Changing a minibinder against a bacterial VapC ribonuclease

The target, ribonuclease VapC: MMVVDTSVWIDYVNGVRTAQTDILDRELKQDRVVTGDLIIVEFLQGFRDNKQFQQARRLMDSLEYYDFIGKDMAIKAAQNFRLLRKKGVTIHKTIDVLIATFCIEHGFGLLHNDKEYEQMEKILGLRVRR

The starting minibinder: FAEFEGMTDEELAAKLKRNIKEDKQRAKELGEEIEELIENLDPDDEEEMETVEMLVSYHTNLRHRVKGNIIRYGFALIRIEGYQ

Folding the sequences together gives this model.
């Protein structure tokens, strides 16, 4: 089971062929993709056409869903942010640490196209899908 | 998609819509078949339990693949119409 970061979803809907979109296509065939509130808001807000928004929303609705945010996860993400900072890693988006923390706590892999997650793999034990 | 090669965008969109409709019906039928297998199971019959477990697993795997294709075909439709 894996979480897919928003940038990979955007590449996928645009038909951009990358190693990451190929992995996404394979894991969709096997119904191994999960999603959550933070990914849904980032992805769906980008649809300007209401018909396309509704089409994408319905497709995302068919995936296994989790609330990524909550008190326990927020506290754990804050601790992970503090550890990353102590190790000299600059994180530009708190959301990325929340997503990574959720994946670690649930034993999910993360499919992404962002070098910051590679640092989280090394320091936090995030499982990056390759 | 190999089976879609050589199609115009209009032909491809029609094929994808048809495939999505068929796959949605197929996924519904597979779900109903799984429910029937479990509902009709005699839990005291070990041979029936073993057979039902195998059939449920088979139908579940098919249902996953069908659902995956519905999602993939749906995004292909958005792609053809021009993501906005």
């Amino acid at each position: 089971m894996m979480v897919v970061d928003t940038s990979v979803w955007i590449d996928y809907v645009n038909g951009v062929r990358t190693a990451q979109t190929d992995i996404l296509d394979r894991e969709l065939k096997q119904d191994r993709v999960v999603t959550g509130d933070l990914i849904i808001v980032e992805f769906l807000q980008g649809f300007r056409d209401n018909k396309q928004f509704q089409q994408a929303r319905r497709l995302m609705d068919s995936l296994e869903y989790y609330d990524f945010i909550g008190k326990d996860m927020a506290i754990k993400a804050a601790q992970n942010f503090r550890l990353l900072r102590k190790k000299g890693v600059t994180i530009h988006k708190t959301i990325d640490v929340l997503i990574a923390t959720f994946c670690i706590e649930h034993g999910f892999g993360l499919l992404h196209n962002d070098k910051e997650y590679e640092q989280m793999e090394k320091i936090l034990g995030l499982r990056v899908r390759r | 998609f190999a089976e879609f090669e050589g199609m115009t965008d209009e032909e491809l969109a029609a094929k994808l819509k048809r495939n999505i409709k068929e796959d949605k019906q197929r996924a519904k039928e597979l779900g109903e078949e799984i429910e029937e297998l479990i509902e009709n199971l005699d839990p005291d019959d070990e041979e029936e339990m073993e057979t039902v477990e195998m059939l449920v697993s088979y139908h579940t795997n098919l249902r996953h693949r069908v659902k995956g294709n519905i999602i993939r075909y749906g995004f292909a439709l958005i792609r053809i119409e021009g993501y906005q």

The site on the target is a nonpolar patch formed by W9, Y12, V13, L28, F43 and L59, with charged and polar residues such as D25, K29, D31 and Q52 around it. The binder meets it with its second helix and the loop that ends the chain. All structures and binding outcomes here are computational predictions, and none comes from an assay. Each step makes one change to the template, meaning the best design so far, which at first is the starting minibinder.

1. Is I78Y predicted to weaken or strengthen the binder's association with the target? It weakens it. In the template, I78 on the second helix rests against the target's V13, Q52, Q55 and A56. The tyrosine variant has no reliable placement on the target, so its contacts are unknown, but a long ring with a hydroxyl probably fits poorly where compact isoleucine sits. I78 stays.

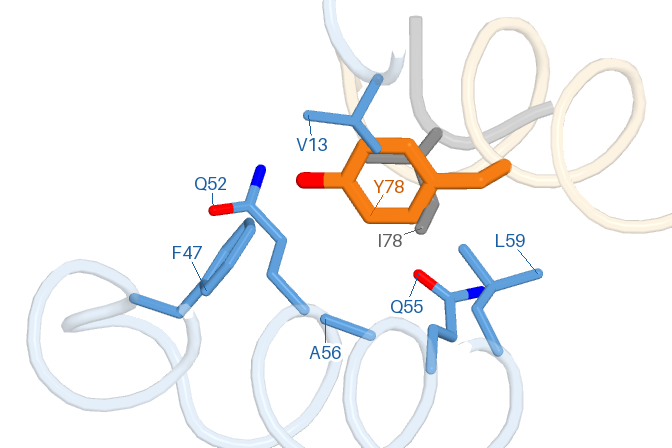
I78Y near the target's V13, Q52, Q55 and A56, with the old side chain gray, the new one orange and target residues blue. These views use one predicted model apiece and draw its polar contacts as dashes; the description keeps to bonds found in a majority of the models.

2. True or false: the Y83F variant is predicted to bind less tightly than the template. False; binding is roughly equal. Y83, in the binder's closing loop, touches the target's V13, N14 and F47. Phenylalanine keeps all three and adds G46, which suggests that the ring matters more here than the hydroxyl. The template keeps Y83.

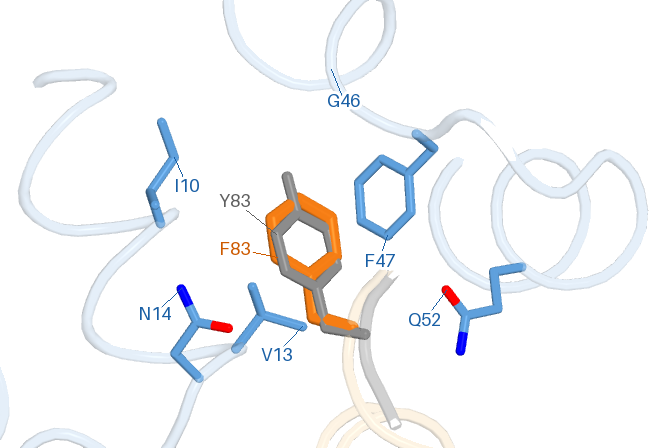
Y83F beside the target's V13, N14, G46 and F47.

3. Does F75I help or harm predicted binding? It harms it greatly. F75 extends from the second helix into the target's nonpolar patch, meeting W9, Y12, V13, F43 and L59. With isoleucine, no dependable complex emerges. A shorter, branched side chain probably cannot replace a flat ring among so many aromatic neighbors, and the change is dropped.

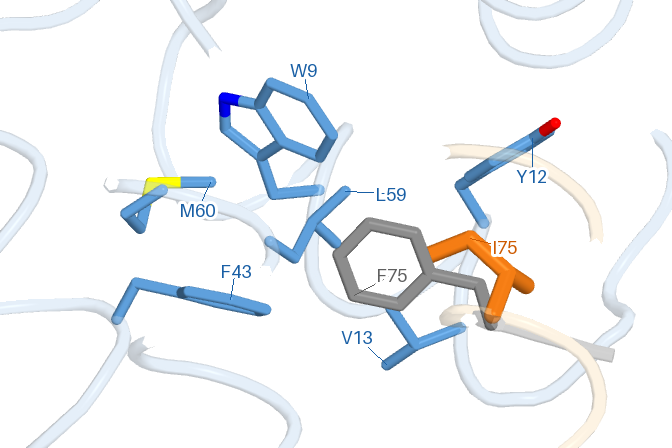
F75I among the target's W9, Y12, V13, F43 and L59.

4. Does R72N weaken or strengthen the modelled association? It weakens it sharply. R72, also on the second helix, forms a salt bridge with the target's D25 and lies along L28 and K29, despite sharing K29's positive charge. The variant's position is uncertain. Asparagine is short and neutral, so it likely gives up both the charge pairing and the reach. R72 remains.

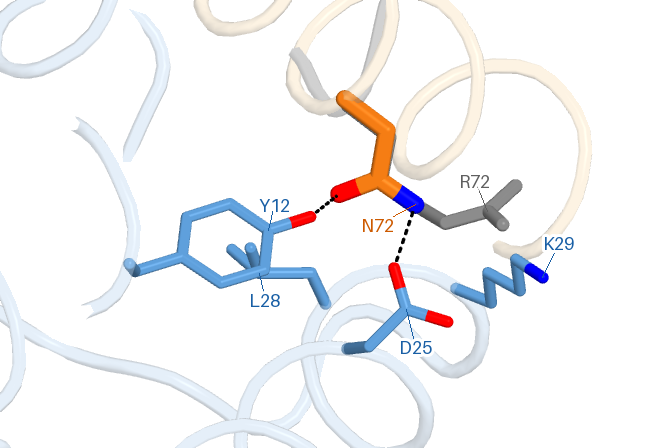
R72N near the target's D25, L28 and K29.

5. True or false: F75D is expected to loosen the binder's hold. True, and by a wide margin. The ring that meets the target's W9, Y12, V13, F43 and L59 gives way to a small carboxylate, and the binder finds no convincing position. Burying a charge among nonpolar groups is costly, which probably compounds the loss of the ring. The template is unchanged.

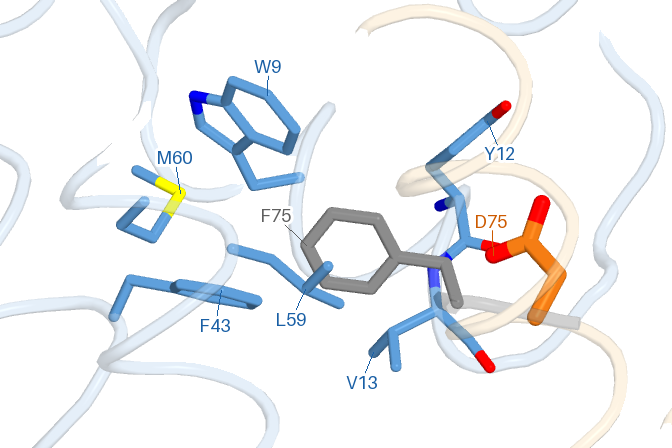
F75D laid onto the earlier design's pose, among the target's W9, Y12, V13, F43 and L59.

6. In the predictions, is R72M a help or a harm? A serious harm. Methionine has much of arginine's length and could in principle lie against the target's L28, but it cannot form a salt bridge with D25. No trustworthy complex results. Taken with step 4, this suggests that length alone is insufficient and that arginine's charged tip matters, so R72 is kept.

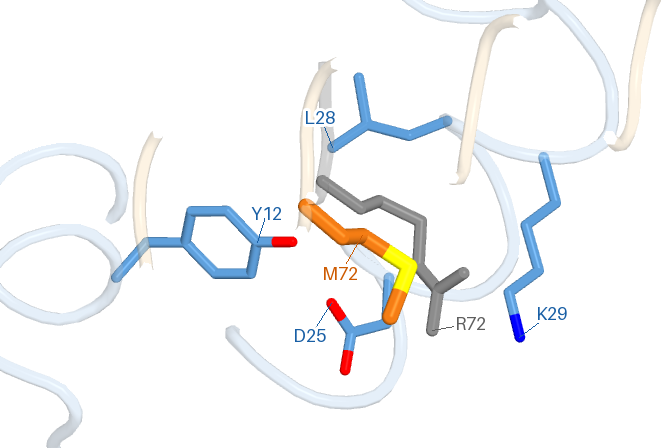
R72M alongside the target's D25, L28 and K29.

7. Does H64K make the computed association weaker or stronger? Neither. H64 on the second helix touches the target's D31 and forms a hydrogen bond with it. Lysine keeps the touch but loses the bond, and gains no salt bridge despite its charge. Elsewhere, the binder's I78 loses contact with the target's Q52. The hydrogen bond appears dispensable, but with nothing gained, H64 stays.

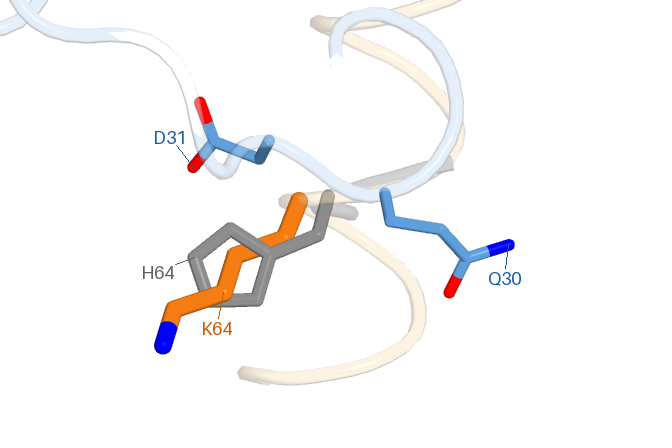
H64K next to the target's Q30 and D31.

8. True or false: the F75L variant is predicted to bind less tightly than the template. True, far less tightly. Leucine is nonpolar like phenylalanine, yet the variant cannot be placed with confidence. As with isoleucine, the likely trouble is that a smaller side chain with no ring covers too little of the target's W9, Y12, V13, F43 and L59. The change is set aside.

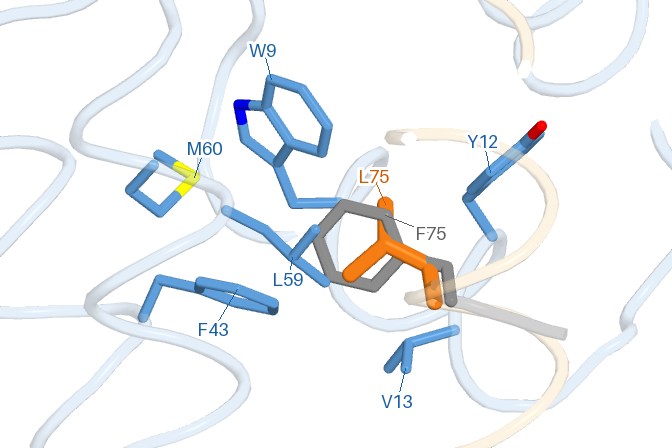
F75L facing the target's W9, Y12, V13, F43 and L59.

9. Does F75W help or harm the modelled binding? It harms it badly. Tryptophan preserves aromatic character but adds a second ring, and the binder no longer settles reliably on the target. The space that phenylalanine fills between the target's W9, Y12, V13, F43 and L59 seems to have an upper size limit as well as a lower one. F75 is retained.

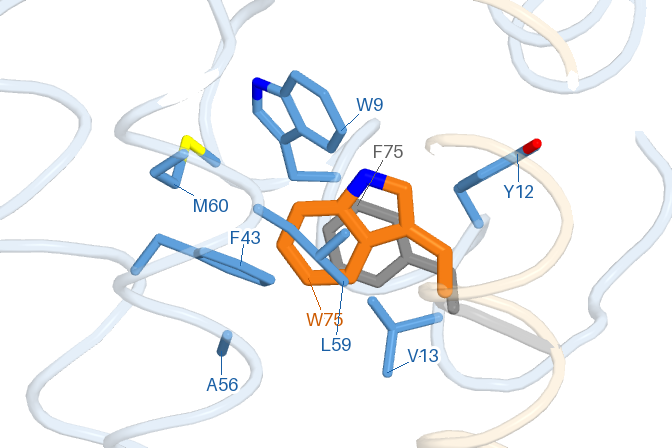
F75W among the target's W9, Y12, V13, F43, A56 and L59.

10. Is Q84R expected to weaken or strengthen the association? It does neither. Q84, the binder's last residue, touches the target's D49 and uses its backbone to form hydrogen bonds with Q52 and the backbone of R48. Arginine keeps these and adds both a salt bridge and a backbone hydrogen bond to D49. Such bonds may be worth little at a chain end, where water competes for them. Q84 stays.

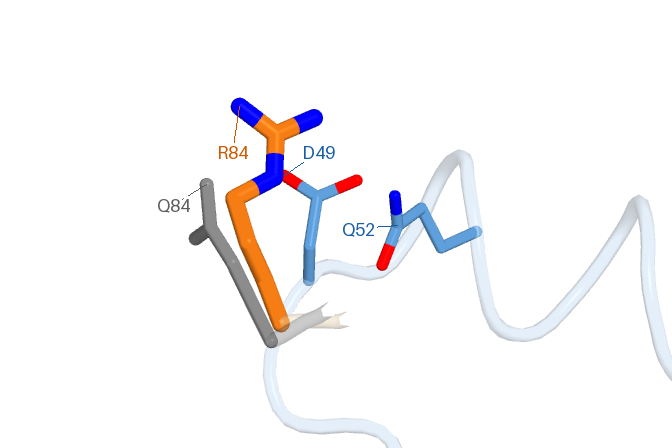
Q84R near the target's D49 and Q52.

11. True or false: N19E lowers predicted affinity. False; it is about level with the template. Position 19 is on the binder's first helix, and neither asparagine nor glutamate makes lasting contact with the target. Elsewhere, the binder's K67 gains a hydrogen bond to the backbone of the target's S62, and the binder's R72 no longer lies close to the charge of the target's K29. These shifts bring no net benefit, and the change is not adopted.

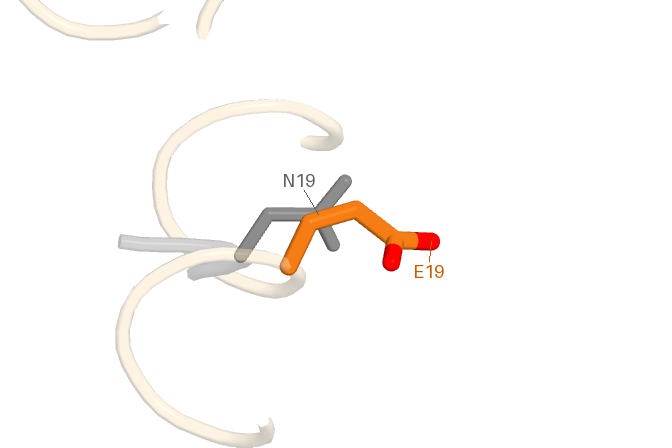
N19E, with no target residue close enough to be drawn.

12. Does I71F help or harm binding in the prediction? It does major harm. I71 on the second helix sits against the target's L28 and S62. The phenylalanine variant yields no credible arrangement of the two proteins. A rigid ring is probably too bulky for a spot that accommodates isoleucine, so I71 remains.

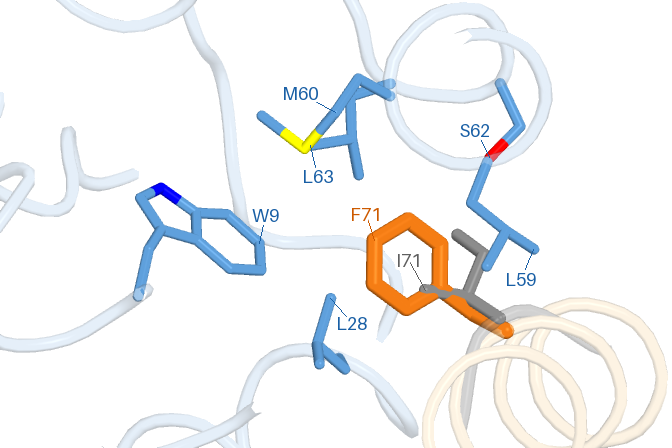
I71F near the target's L28, L59, S62 and L63.

13. Does I71M weaken or strengthen the predicted association? It weakens it, though less than I71F does. The variant's placement is again doubtful. Methionine is nonpolar and flexible, which may soften the penalty, but it seems unable to reproduce the fit of branched isoleucine against the target's L28 and S62. The template keeps I71.

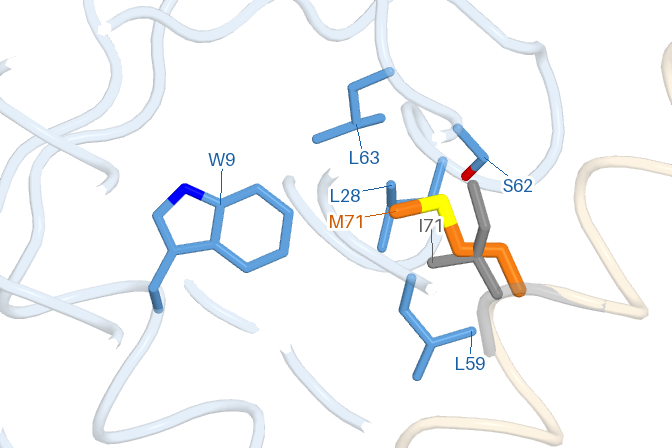
I71M beside the target's L28, L59, S62 and L63.

14. True or false: the F75Y variant is expected to bind less tightly than the template. True, much less. Tyrosine adds only a hydroxyl, yet the modelled complex becomes unreliable. That group would probably be crowded, or left without a partner, among the target's W9, Y12, V13, F43 and L59. All the changes tried here point to a pocket selective for both shape and nonpolar character, and F75 stays.

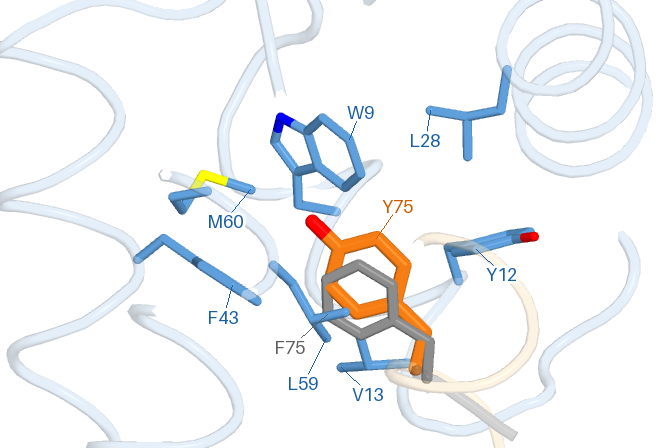
F75Y surrounded by the target's W9, Y12, V13, F43 and L59.

15. Is I71Q computed to help or harm binding? It harms it severely. An amide replaces the hydrocarbon that rests on the target's L28 and S62, and the variant has no well-defined position. Glutamine is similar in length to methionine but fares worse, so polarity probably adds to a poor fit. I71 is kept.

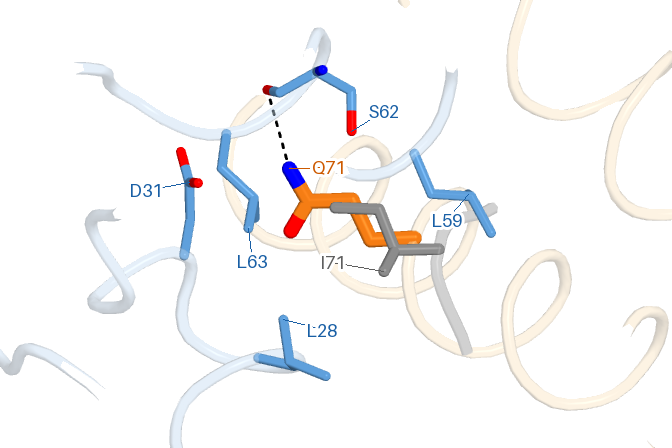
I71Q near the target's L28, D31, S62 and L63.

16. Does N19D weaken or strengthen the modelled association? It strengthens it greatly. Like asparagine, aspartate at this first-helix position has no sustained contact with the target. The differences lie on the second helix: K67 now touches the target's D31 and forms a hydrogen bond with the backbone of S62, and I71 reaches the target's L63. Meanwhile, I78 loses the target's Q52, and R79 loses the target's N14. These contacts do not fully explain the gain, and neither does charge, since N19E also brings a negative charge and the S62 bond without benefit. The shorter acid may subtly alter how the binder's helices sit together. The N19D variant becomes the template.

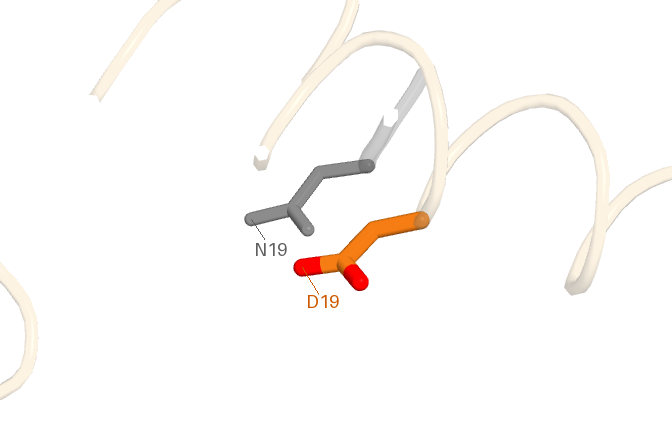
N19D, with the old binder laid onto the new pose and no target residue close enough to be drawn.

17. True or false: L12I makes predicted binding looser than in the new template. False; it makes it tighter. The binder's L12, on the first helix, has no persistent contact with the target, and isoleucine only grazes the target's R17. Elsewhere, the binder's R65 comes to rest against the target's K29. So little new contact hardly accounts for the gain, which may reflect adjusted packing within the binder. L12I joins N19D in the template.

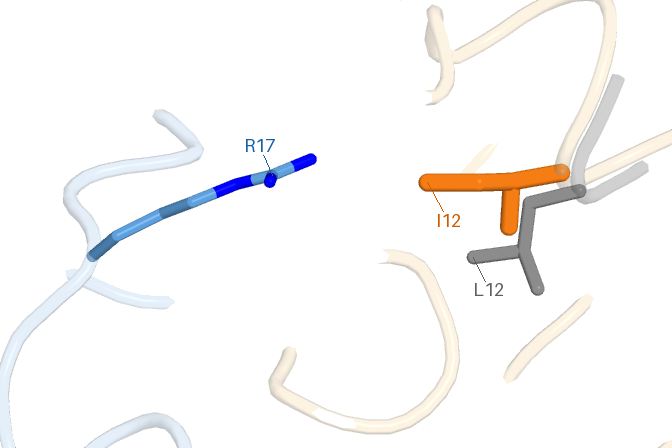
The binder's L12I near the target's R17.

18. Does R79M help or harm the expected binding? It harms it. R79 on the second helix donates a hydrogen bond to the backbone of the target's Y12 and touches V13. Methionine keeps the V13 contact and adds the target's G15, but its side chain cannot donate that bond. The extra contact apparently does not make up for the loss, and R79 stays.

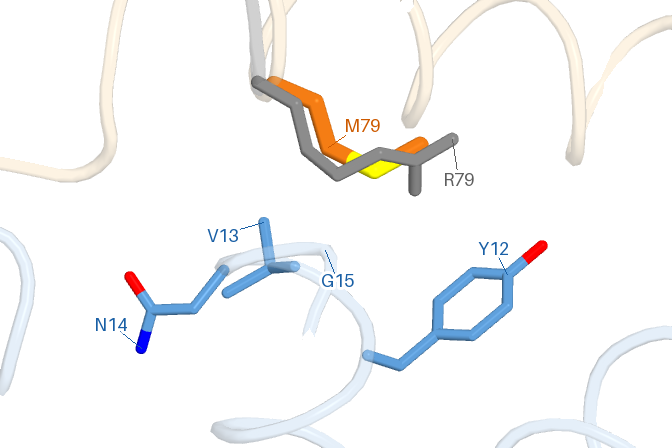
R79M beside the target's Y12, V13, N14 and G15.

The best design overall carries L12I+N19D: FAEFEGMTDEEIAAKLKRDIKEDKQRAKELGEEIEELIENLDPDDEEEMETVEMLVSYHTNLRHRVKGNIIRYGFALIRIEGYQ

It is predicted to bind far better than the starting design, with a confidently modelled interface. The start of its chain also takes part: F1 lies against the target's Y12, G15, R17 and T21, the backbones of F1 and A2 form hydrogen bonds with the target's D22, and E3 pairs with the target's K29. Salt bridges also join the binder's K67 and E81 to the target's D31 and K51, respectively. No step tests these contacts individually.

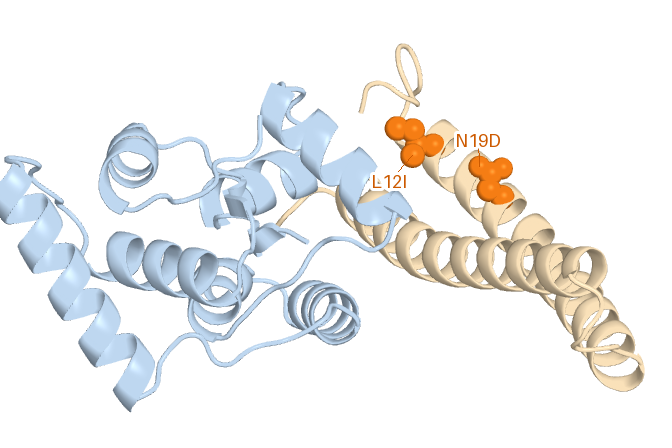
The whole final complex, with the target pale blue, the binder pale orange and the side chains that differ from the start as orange spheres.

For this target, the predictions favor a binder whose second helix carries the interface. They call for phenylalanine at 75 in the nonpolar patch, flanked by compact, branched isoleucines at 71 and 78. They favor arginine at 72 to pair with the target's D25, and at 79 to bond with the backbone of the target's Y12. Binder positions 64, 83 and 84 are more forgiving, accepting lysine, phenylalanine and arginine, respectively, without gain. On the first helix, aspartate at 19 and isoleucine at 12 are preferred, probably for indirect reasons. The predictions advise against smaller, larger or more polar side chains at 75, bulky or unbranched ones at 71, tyrosine at 78, and neutral replacements for the arginines at 72 and 79.